# Antibody variants against a CHCC-type zinc finger protein

The target is a zinc finger CHCC-type domain-containing protein from Alphaproteobacteria.

Target sequence: MADNIVPHFHNDAGVPVIEIGSHEFMCVGANPPFDHPHVFLDLGNDNEIICPYCSTLYRYAPDLAAGEARPPECVLKDVA

Starting antibody Fv, numbered sequentially along each chain: VH: QLQLQESGPGLVKPSETLTLTCTVSGGSISISDVSWVWIRQPPGKGLEWIGHISYGGRTDYNPSLKSRVTVSVDTSKNQFSLKLNSVAATDTALYYCARHSHSRYVSGLDIWGQGTLVTVSS VL: QSALTQPASVSGSPGQSITISCTGTSSDFYSDHLISWYQQHPGKAPELMIYKASKRPSGVSDRFSGSKSGNTASLTISGLQAEDEADYYCSSIVRGPIEVFGGGTKLTVL

Folding the sequences together gives this model.
């Protein structure tokens, strides 16, 4: 599958936890050009996951739509 | 399928700069969920990660080598390169280029070049 | 210079199961996503055998399995065969972010 099908998130905001509406996503770490390698992450049966590159904690929030995050500025808007 | 091939000199004199190039064939080097990696292996010894370059141009290096290492990419040639300054005999090793995938289907150093031996000698 | 500790060698007989350990710090091993295993036959480039501590890439035999418990990752090879004789390396992504390899384990099939 193409990686642009899943949402992409970043933590320029520096928050301790990003809540997300998707089980599958890409962590990019920071907005380009300061992004780490885009890493596909899958929560699987877990409620949260830590990015191995930037240590951002992602937690599933069922009230969010699949492309959304809390805080919302953590959504990478220019996914090509 | 995607293949990697190292090229560069087999012999380098002490204090000079080692430059190696990895040519990517069978696919584009411009892939956001991969990083392009240099790894070396001294004769009879283990693997040592040198550094990588990601899609956006970010590099990260082994702290023990960071002051001497540069990794760069040339997208027009579908190549990435290693530059190691001020080489010494301890830099003699088999040098590999590799792809580190971060995709849904595989994560890790999933494609390797065949390796190129570099000897540092007067 | 390895941050990850592996035994220098292990051995087994054909048909047996063997396990290779890889021990790191809690910061090296806080996530299964960090951990991979590589097989290297003499004169050949390494080959990815296990990623995310326990997953196999396409084409790798199900005789190879991986697990993690605390700060120790394990590679288990069941039904040991002569062609399994090789060097085995674990790796982890550590802060930097950089990658480190274990010192390697030579597997001998008796």
């Amino acid at each position: 599958m193409a990686d642009n099908i899943v949402p992409h998130f970043h933590n320029d905001a520096g928050v301790p936890v990003i809540e997300i509406g998707s089980h599958e996503f890409m962590c990019v770490g920071a907005n380009p050009p300061f992004d780490h390698p885009h890493v596909f992450l899958d929560l699987g049966n877990d409620n949260e996951i830590i990015c191995p590159y930037c240590s951002t904690l992602y937690r599933y929030a069922p009230d969010l739509a699949a492309g959304e995050a809390r805080p919302p500025e953590c959504v990478l808007k220019d996914v090509a | 399928q995607l293949q990697l091939q190292e090229s560069g000199p087999g012999l380098v004199k002490p204090s000079e700069t080692l430059t190696l190039t990895c040519t990517v064939s069978g696919g584009s080097i411009s892939i956001s969920d991969v990083s392009w990696v240099w790894i070396r292996q001294p004769p009879g010894k283990g693997l040592e990660w040198i550094g990588h370059i990601s899609y956006g141009g970010r590099t990260d290096y082994n702290p023990s080598l960071k002051s001497r290492v540069t990794v760069s990419v040339d997208t027009s040639k579908n190549q990435f390169s290693l530059k190691l300054n001020s080489v010494a005999a301890t830099d003699t090793a088999l040098y590999y280029c590799a792809r580190h995938s971060h995709s849904r289907y595989v994560s890790g150093l999933d494609i390797w070049g065949q390796g190129t031996l570099v000897t540092v000698s007067s | 210079q390895s941050a990850l500790t592996q035994p220098a060698s292990v051995s087994g007989s054909p048909g047996q199961s063997i396990t290779i350990s890889c021990t790191g710090t809690s910061s090296d091993f806080y996530s299964d996503h960090l951990i991979s295993w590589y097989q290297q036959h003499p004169g050949k480039a390494p080959e990815l055998m296990i990623y995310k501590a326990s997953k196999r890439p396409s084409g790798v035999s199900d005789r190879f399995s991986g697990s993690k418990s605390g700060n120790t990752a394990s590679l288990t090879i069941s039904g040991l065969q002569a062609e399994d004789e090789a060097d085995y390396y674990c790796s982890s992504i550590v802060r930097g972010p950089i990658e480190v390899f274990g010192g390697g384990t030579k597997l001998t099939v008796l």

Every structure and outcome here is a computed prediction, and none comes from measurement.

## The heavy-chain loops

Trial 1 makes heavy S32N + H102A. Heavy Ser32 shares a backbone hydrogen bond with target His38. Heavy His102 lies against target Pro37, Val39 and Tyr53, and hydrogen-bonds to Tyr53 and the Phe40 backbone. The modelled interaction gets weaker, so the starting design stays. The variant cannot be placed reliably on the target. Losing the well-connected histidine ring is a plausible cause, although either mutation could be responsible.

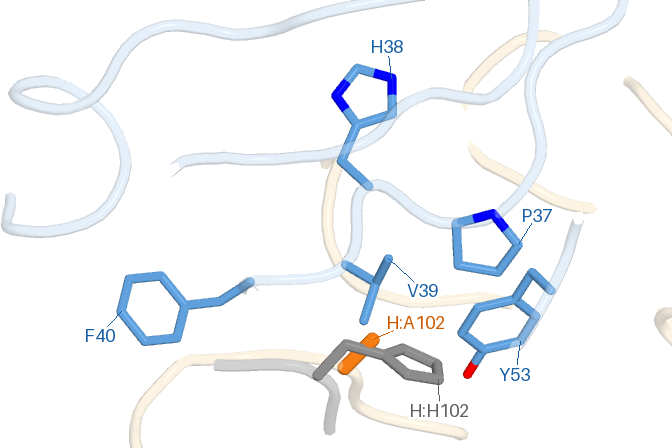
Heavy H102A, with the old side chain gray, the new one orange, and target residues including Pro37, Val39, Phe40 and Tyr53 blue. The close-ups each come from a single predicted structure, whose polar contacts are dashed; a bond that most other predictions lack is treated as absent in the text.

Trial 2 tests heavy D33R + R104Y. Heavy Asp33 touches target His38 near the like-charged Asp3, while heavy Arg104 forms a salt bridge with target Glu24 and rests on Phe40. The pair weakens the modelled interaction and is dropped. The predicted complex is too uncertain to show why.

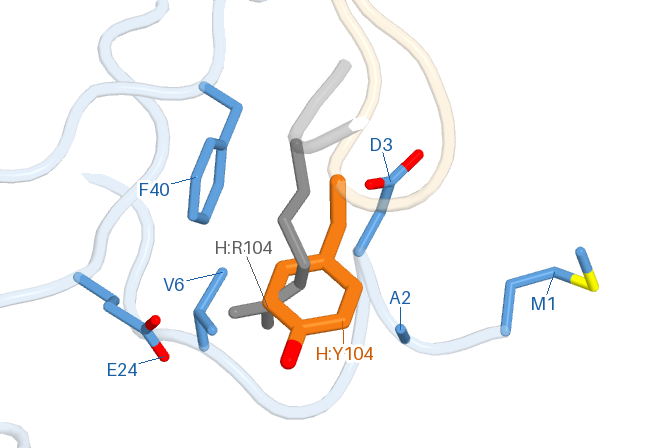
Heavy R104Y, with target Asp3, Glu24 and Phe40.

Trial 3 combines heavy S32A + G56S. Heavy Ser32 contacts target His38, and heavy Gly56 only grazes target Pro33 and Asp35. The modelled interaction gets stronger, making this the best design so far. Heavy Ala32 keeps the backbone bond, which needs no hydroxyl, and heavy Ser56 adds a hydrogen bond to target Asp35. That bond may help, though the mutations are not tested separately. Contacts from heavy Ser35 to target Pro37 and from light Ile93 to target Tyr53 disappear.

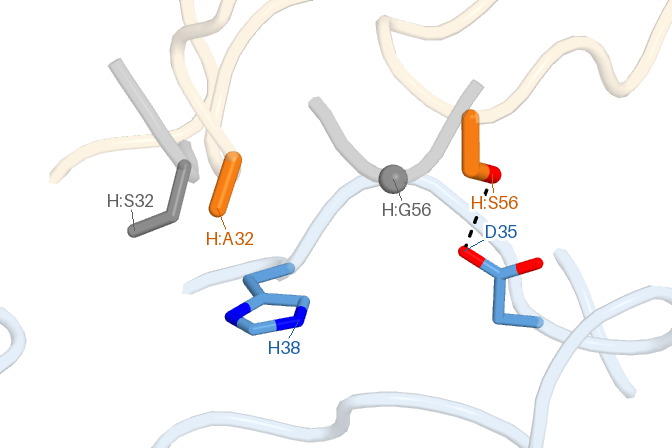
Heavy S32A + G56S, with target Asp35 and His38.

## The light chain around target Pro52

Trial 4 introduces light L34F + P97A. Light Leu34 touches target Pro52, and light Pro97 touches target Tyr53. The modelled interaction becomes much stronger, and both mutations are carried forward. Light Phe34 spans target Leu41 and Pro52, while light Ala97 retains the Tyr53 contact and gains a backbone hydrogen bond with Pro52. The larger ring probably covers more nonpolar surface, and alanine supplies the backbone NH that proline lacks. Elsewhere, heavy Tyr55 now bonds to target Asp35, heavy Ser56 switches to that residue's backbone, and heavy Arg58 moves from target His36 to Tyr53.

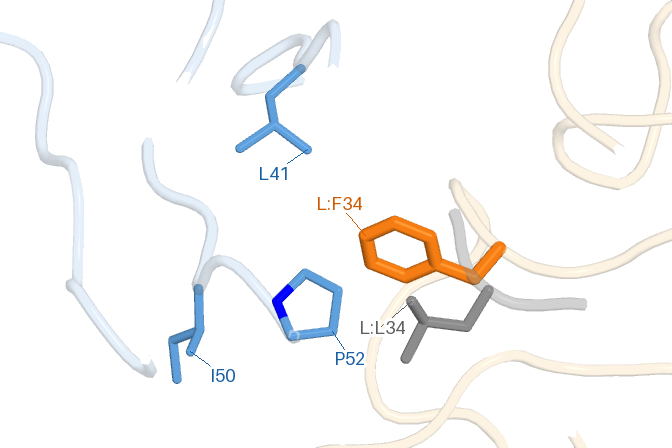
Light L34F, with target Leu41, Ile50 and Pro52.

## Contacts with target Glu24, Asp35 and Ile50

Trial 5 pairs heavy Y55S + light Y30F. Heavy Tyr55 touches and hydrogen-bonds to target Asp35; light Tyr30 rests on target Ile50 and bonds to its backbone. The modelled interaction hardly changes, and neither mutation is kept. Heavy Ser55 makes no lasting contact, light Phe30 touches target Ile50 and Pro52, and light Arg95 leaves Ile50. Neither tyrosine's hydrogen bond appears essential.

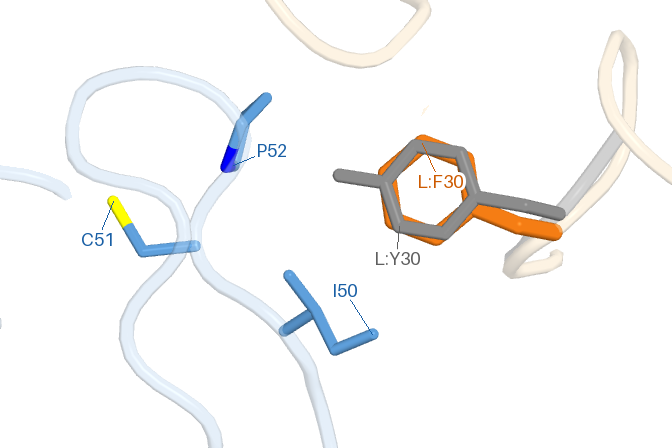
Light Y30F, with target Ile50, Cys51 and Pro52.

Trial 6 makes heavy S56Y + R104V, replacing the serine bonded to the target Asp35 backbone and the arginine paired with target Glu24. The result is a weaker modelled interaction, and the variant is set aside. Heavy Tyr56 touches target Asp35 and His36 and bonds to their backbones, but heavy Tyr55 loses its hydrogen bond. Heavy Val104 retains only target Phe40. The losses may outweigh the gains, though the cost cannot be assigned to one mutation.

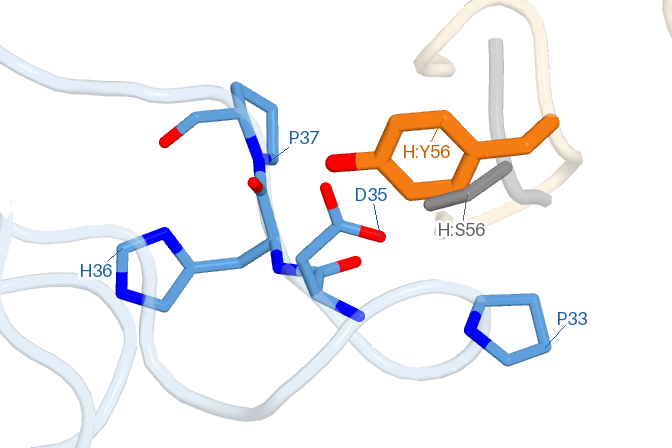
Heavy S56Y, with target Pro33, Asp35, His36 and Pro37.

Trial 7 tests heavy R104F + light R95M. The heavy arginine contacts target Glu24 and Phe40, and the light one touches target Ile50. Modelled strength stays about level, so the best design so far stands. Heavy Phe104 lies against target Phe40, and light Met95 reaches target Ile50, Pro52 and Ser55. The salt bridge seems replaceable, perhaps by added nonpolar contact.

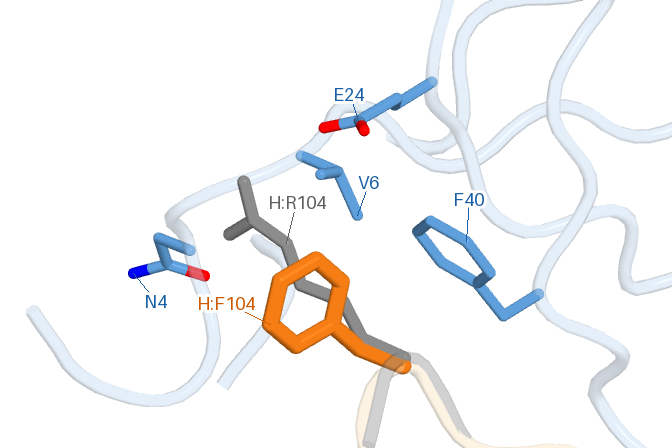
Heavy R104F, with target Val6, Glu24 and Phe40.

Trial 8 combines light Y30F + V94M. Light Tyr30 bonds to the target Ile50 backbone, while light Val94 only brushes target Pro52. There is no clear change in the modelled interaction, and the pair is not adopted. Light Phe30 again touches target Ile50 and Pro52, possibly offsetting the lost bond. Light Met94 remains peripheral, and light His33 stops resting against target Phe40.

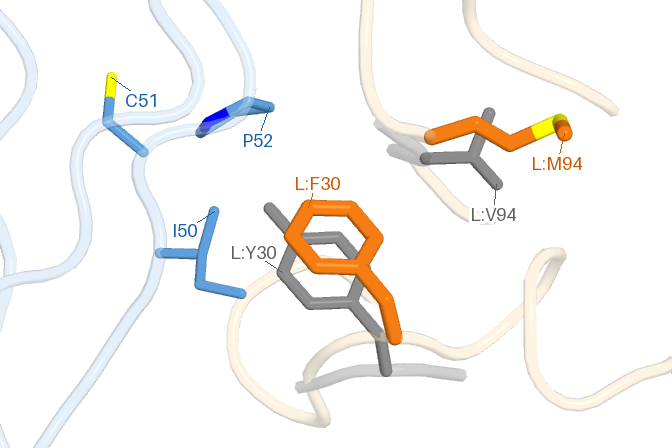
Light Y30F + V94M, with target Ile50, Cys51 and Pro52.

Trial 9 makes light V94G + R95L, changing the valine near target Pro52 and the arginine against target Ile50. The modelled interaction holds roughly steady, and the design is left as it was. Both new residues reproduce the old contacts, suggesting that neither the valine side chain nor the arginine's charge matters much.

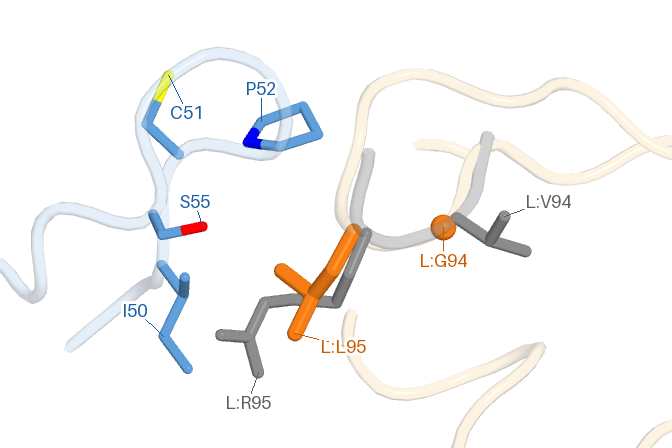
Light V94G + R95L, with target Ile50, Pro52 and Ser55.

Trial 10 introduces heavy S56R + light R95W, at positions that contact the target Asp35 backbone and Ile50, respectively. The modelled interaction is about as strong as before, and neither is retained. Heavy Arg56 touches target Pro33 and forms a salt bridge with Asp35, while light Trp95 lies on target Ile50. However, heavy Tyr55 loses its bond to Asp35 and light Tyr30 no longer rests on Ile50, so new contacts may simply replace old ones.

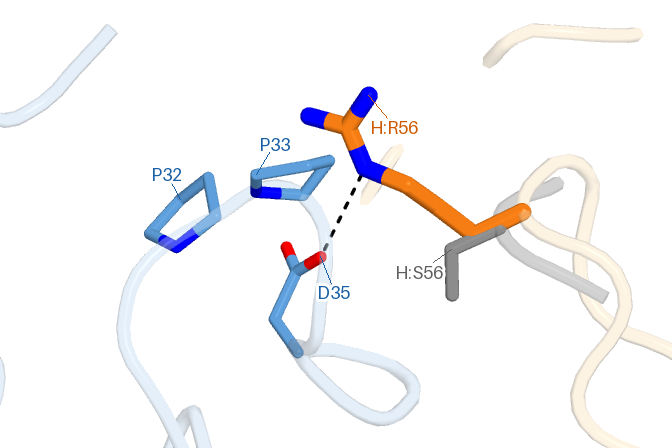
Heavy S56R, with target Pro32, Pro33 and Asp35.

## The first light-chain loop and target Leu41

Trial 11 tests light H33I + A97L. Light His33 bonds to the target Phe40 backbone and touches Phe40, Leu41, Asp42 and Ile49. Light Ala97 bonds to the target Pro52 backbone and touches Tyr53. The modelled interaction weakens sharply, and the pair is discarded. Light Ile33 keeps only target Leu41 and Asp42, light Leu97 keeps only target Tyr53, and both hydrogen bonds vanish. Heavy Arg58 and light Tyr30 also lose packing. These branched, nonpolar side chains may hinder a close approach to the target backbone.

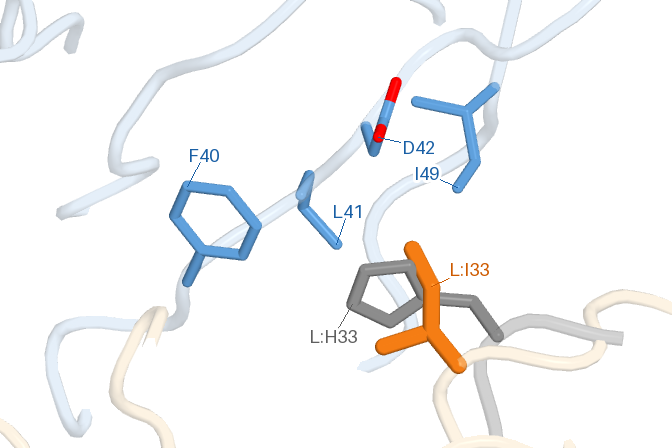
Light H33I, with target Phe40, Leu41, Asp42 and Ile49.

Trial 12 makes light H33Q + R95L, replacing the same histidine beside target Leu41 and the arginine on target Ile50. A stronger modelled interaction makes this the best design so far. Light Gln33 touches target Leu41 and bonds to the Asp42 backbone, while light Leu95 keeps the Ile50 contact. Since light R95L had little effect alongside V94G, glutamine's flexible, polar side chain is the likelier contributor, though it is not tested alone.

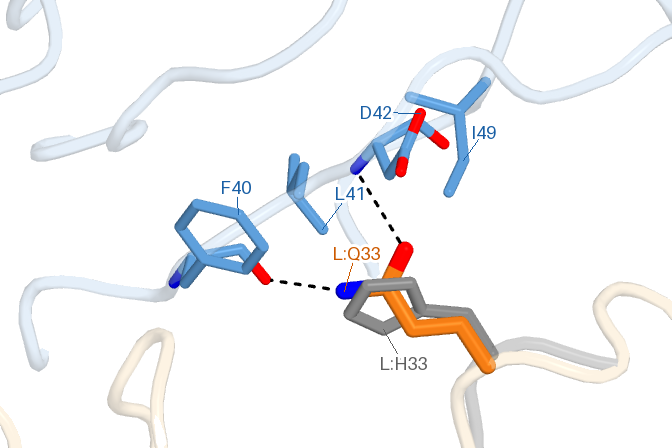
Light H33Q, with target Phe40, Leu41, Asp42 and Ile49.

Trial 13 pairs heavy R104H + light F34Y. Heavy Arg104 contacts target Asp3, Glu24 and Phe40, and light Phe34 covers target Leu41 and Pro52. The modelled interaction gets much weaker, so neither is kept. Heavy His104 retains only target Phe40. Light Tyr34 preserves the ring contacts and bonds to the target Ile50 backbone, while light Tyr30 loses its own bond there. The added hydroxyl may be costly in a nonpolar site, and the lost arginine contacts may contribute.

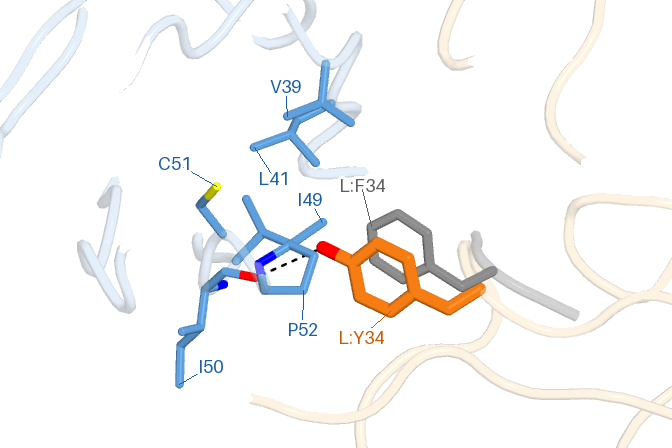
Light F34Y, with target Leu41, Ile50 and Pro52.

## The heavy chain near target Asp3 and Pro37

Trial 14 combines heavy D33E + R104L. The aspartate touches target His38, and the arginine contacts target Asp3, Glu24 and Phe40. Little changes in modelled strength, and the best design so far remains. Heavy Glu33 touches target Met26 and the like-charged Asp3. Heavy Leu104 meets target Ile5 and Phe40 and bonds through its backbone to Asp3, which may compensate for the missing salt bridge.

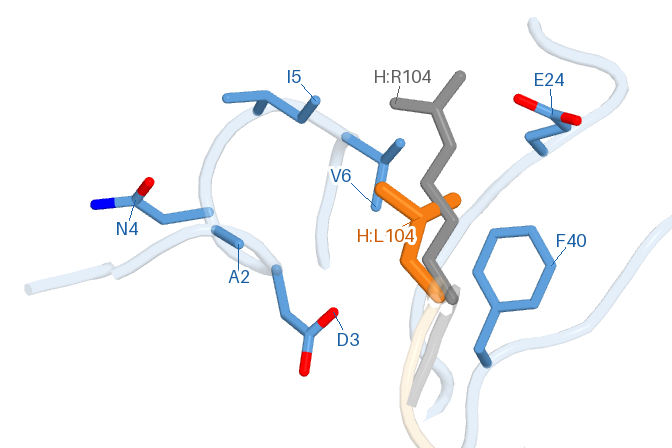
Heavy R104L, with target Asp3, Ile5, Glu24 and Phe40.

Trial 15 makes heavy S54G + S56V. Heavy Ser54 rests against target Pro37, and heavy Ser56 bonds to the target Asp35 backbone. The modelled interaction is essentially unchanged, and the serines stay. Both replacements scarcely reach the target, so the original contacts probably contribute little here.

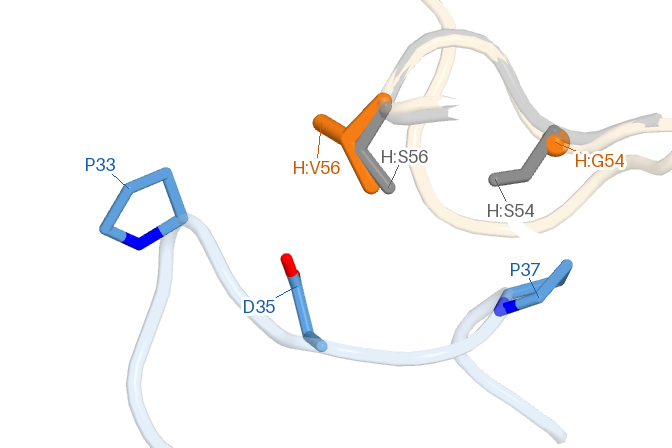
Heavy S54G + S56V, with target Pro33, Asp35 and Pro37.

Trial 16 tests heavy S54M + Y105L. Heavy Ser54 touches target Pro37, whereas heavy Tyr105 has no consistent target contact. The modelled interaction weakens, and the variant is dropped. Heavy Met54 spreads over target Asp35, His36 and Pro37, but heavy Ser56 loses its hydrogen bond. Methionine may crowd the loop. Heavy Leu105 also lacks a steady contact, though it could act indirectly.

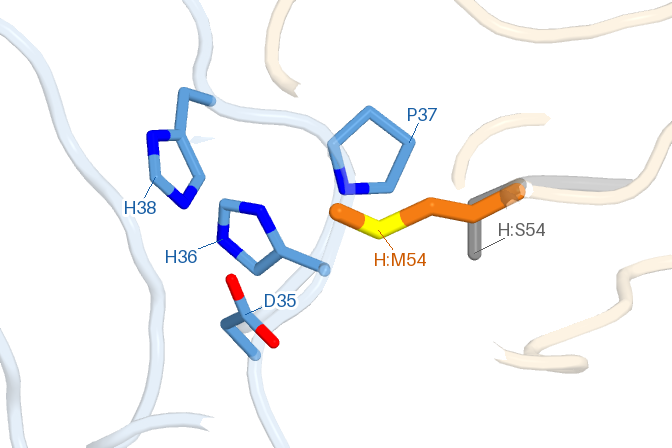
Heavy S54M, with target Asp35, His36, Pro37 and His38.

## The whole interface

The best design overall carries heavy S32A + G56S and light H33Q + L34F + R95L + P97A. Its modelled interaction is much stronger than that of the start, and its interface is predicted with confidence.

Final sequence: VH: QLQLQESGPGLVKPSETLTLTCTVSGGSISIADVSWVWIRQPPGKGLEWIGHISYSGRTDYNPSLKSRVTVSVDTSKNQFSLKLNSVAATDTALYYCARHSHSRYVSGLDIWGQGTLVTVSS VL: QSALTQPASVSGSPGQSITISCTGTSSDFYSDQFISWYQQHPGKAPELMIYKASKRPSGVSDRFSGSKSGNTASLTISGLQAEDEADYYCSSIVLGAIEVFGGGTKLTVL

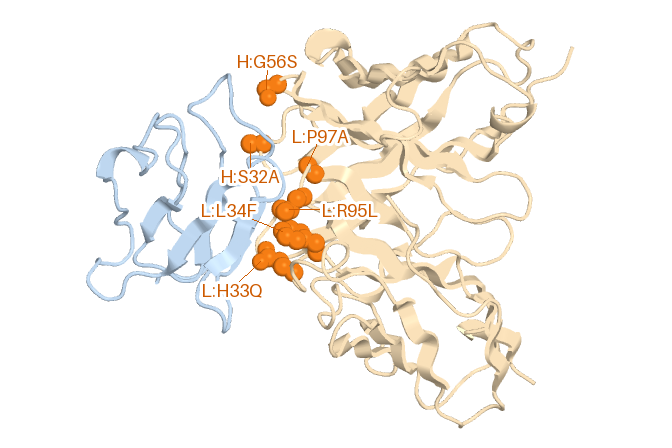
The final complex, with the target pale blue, the binder pale orange, and side chains that differ from the start as orange spheres.

The predictions favor a binder that hydrogen-bonds to the target backbone while covering target Leu41, Ile50, Pro52 and Tyr53. On the light chain, this means a nonpolar ring at 34, a polar side chain such as glutamine at 33, and a small residue with a free backbone NH at 97. On the heavy chain, they favor small residues at 32 and 54, beside target His38 and Pro37, and histidine at 102, against target Val39, Phe40 and Tyr53.

Light 94 and 95 accept varied side chains, and light 30 accepts tyrosine or phenylalanine. Heavy 56 tolerates serine, arginine or valine, and heavy 104 tolerates arginine, phenylalanine or leucine against target Phe40.

Because the mutations come in pairs, the cautions are provisional. The predictions argue against removing the heavy His102 ring, enlarging heavy 54, adding a hydroxyl to light Phe34, or placing branched nonpolar residues at light 33 and 97 together.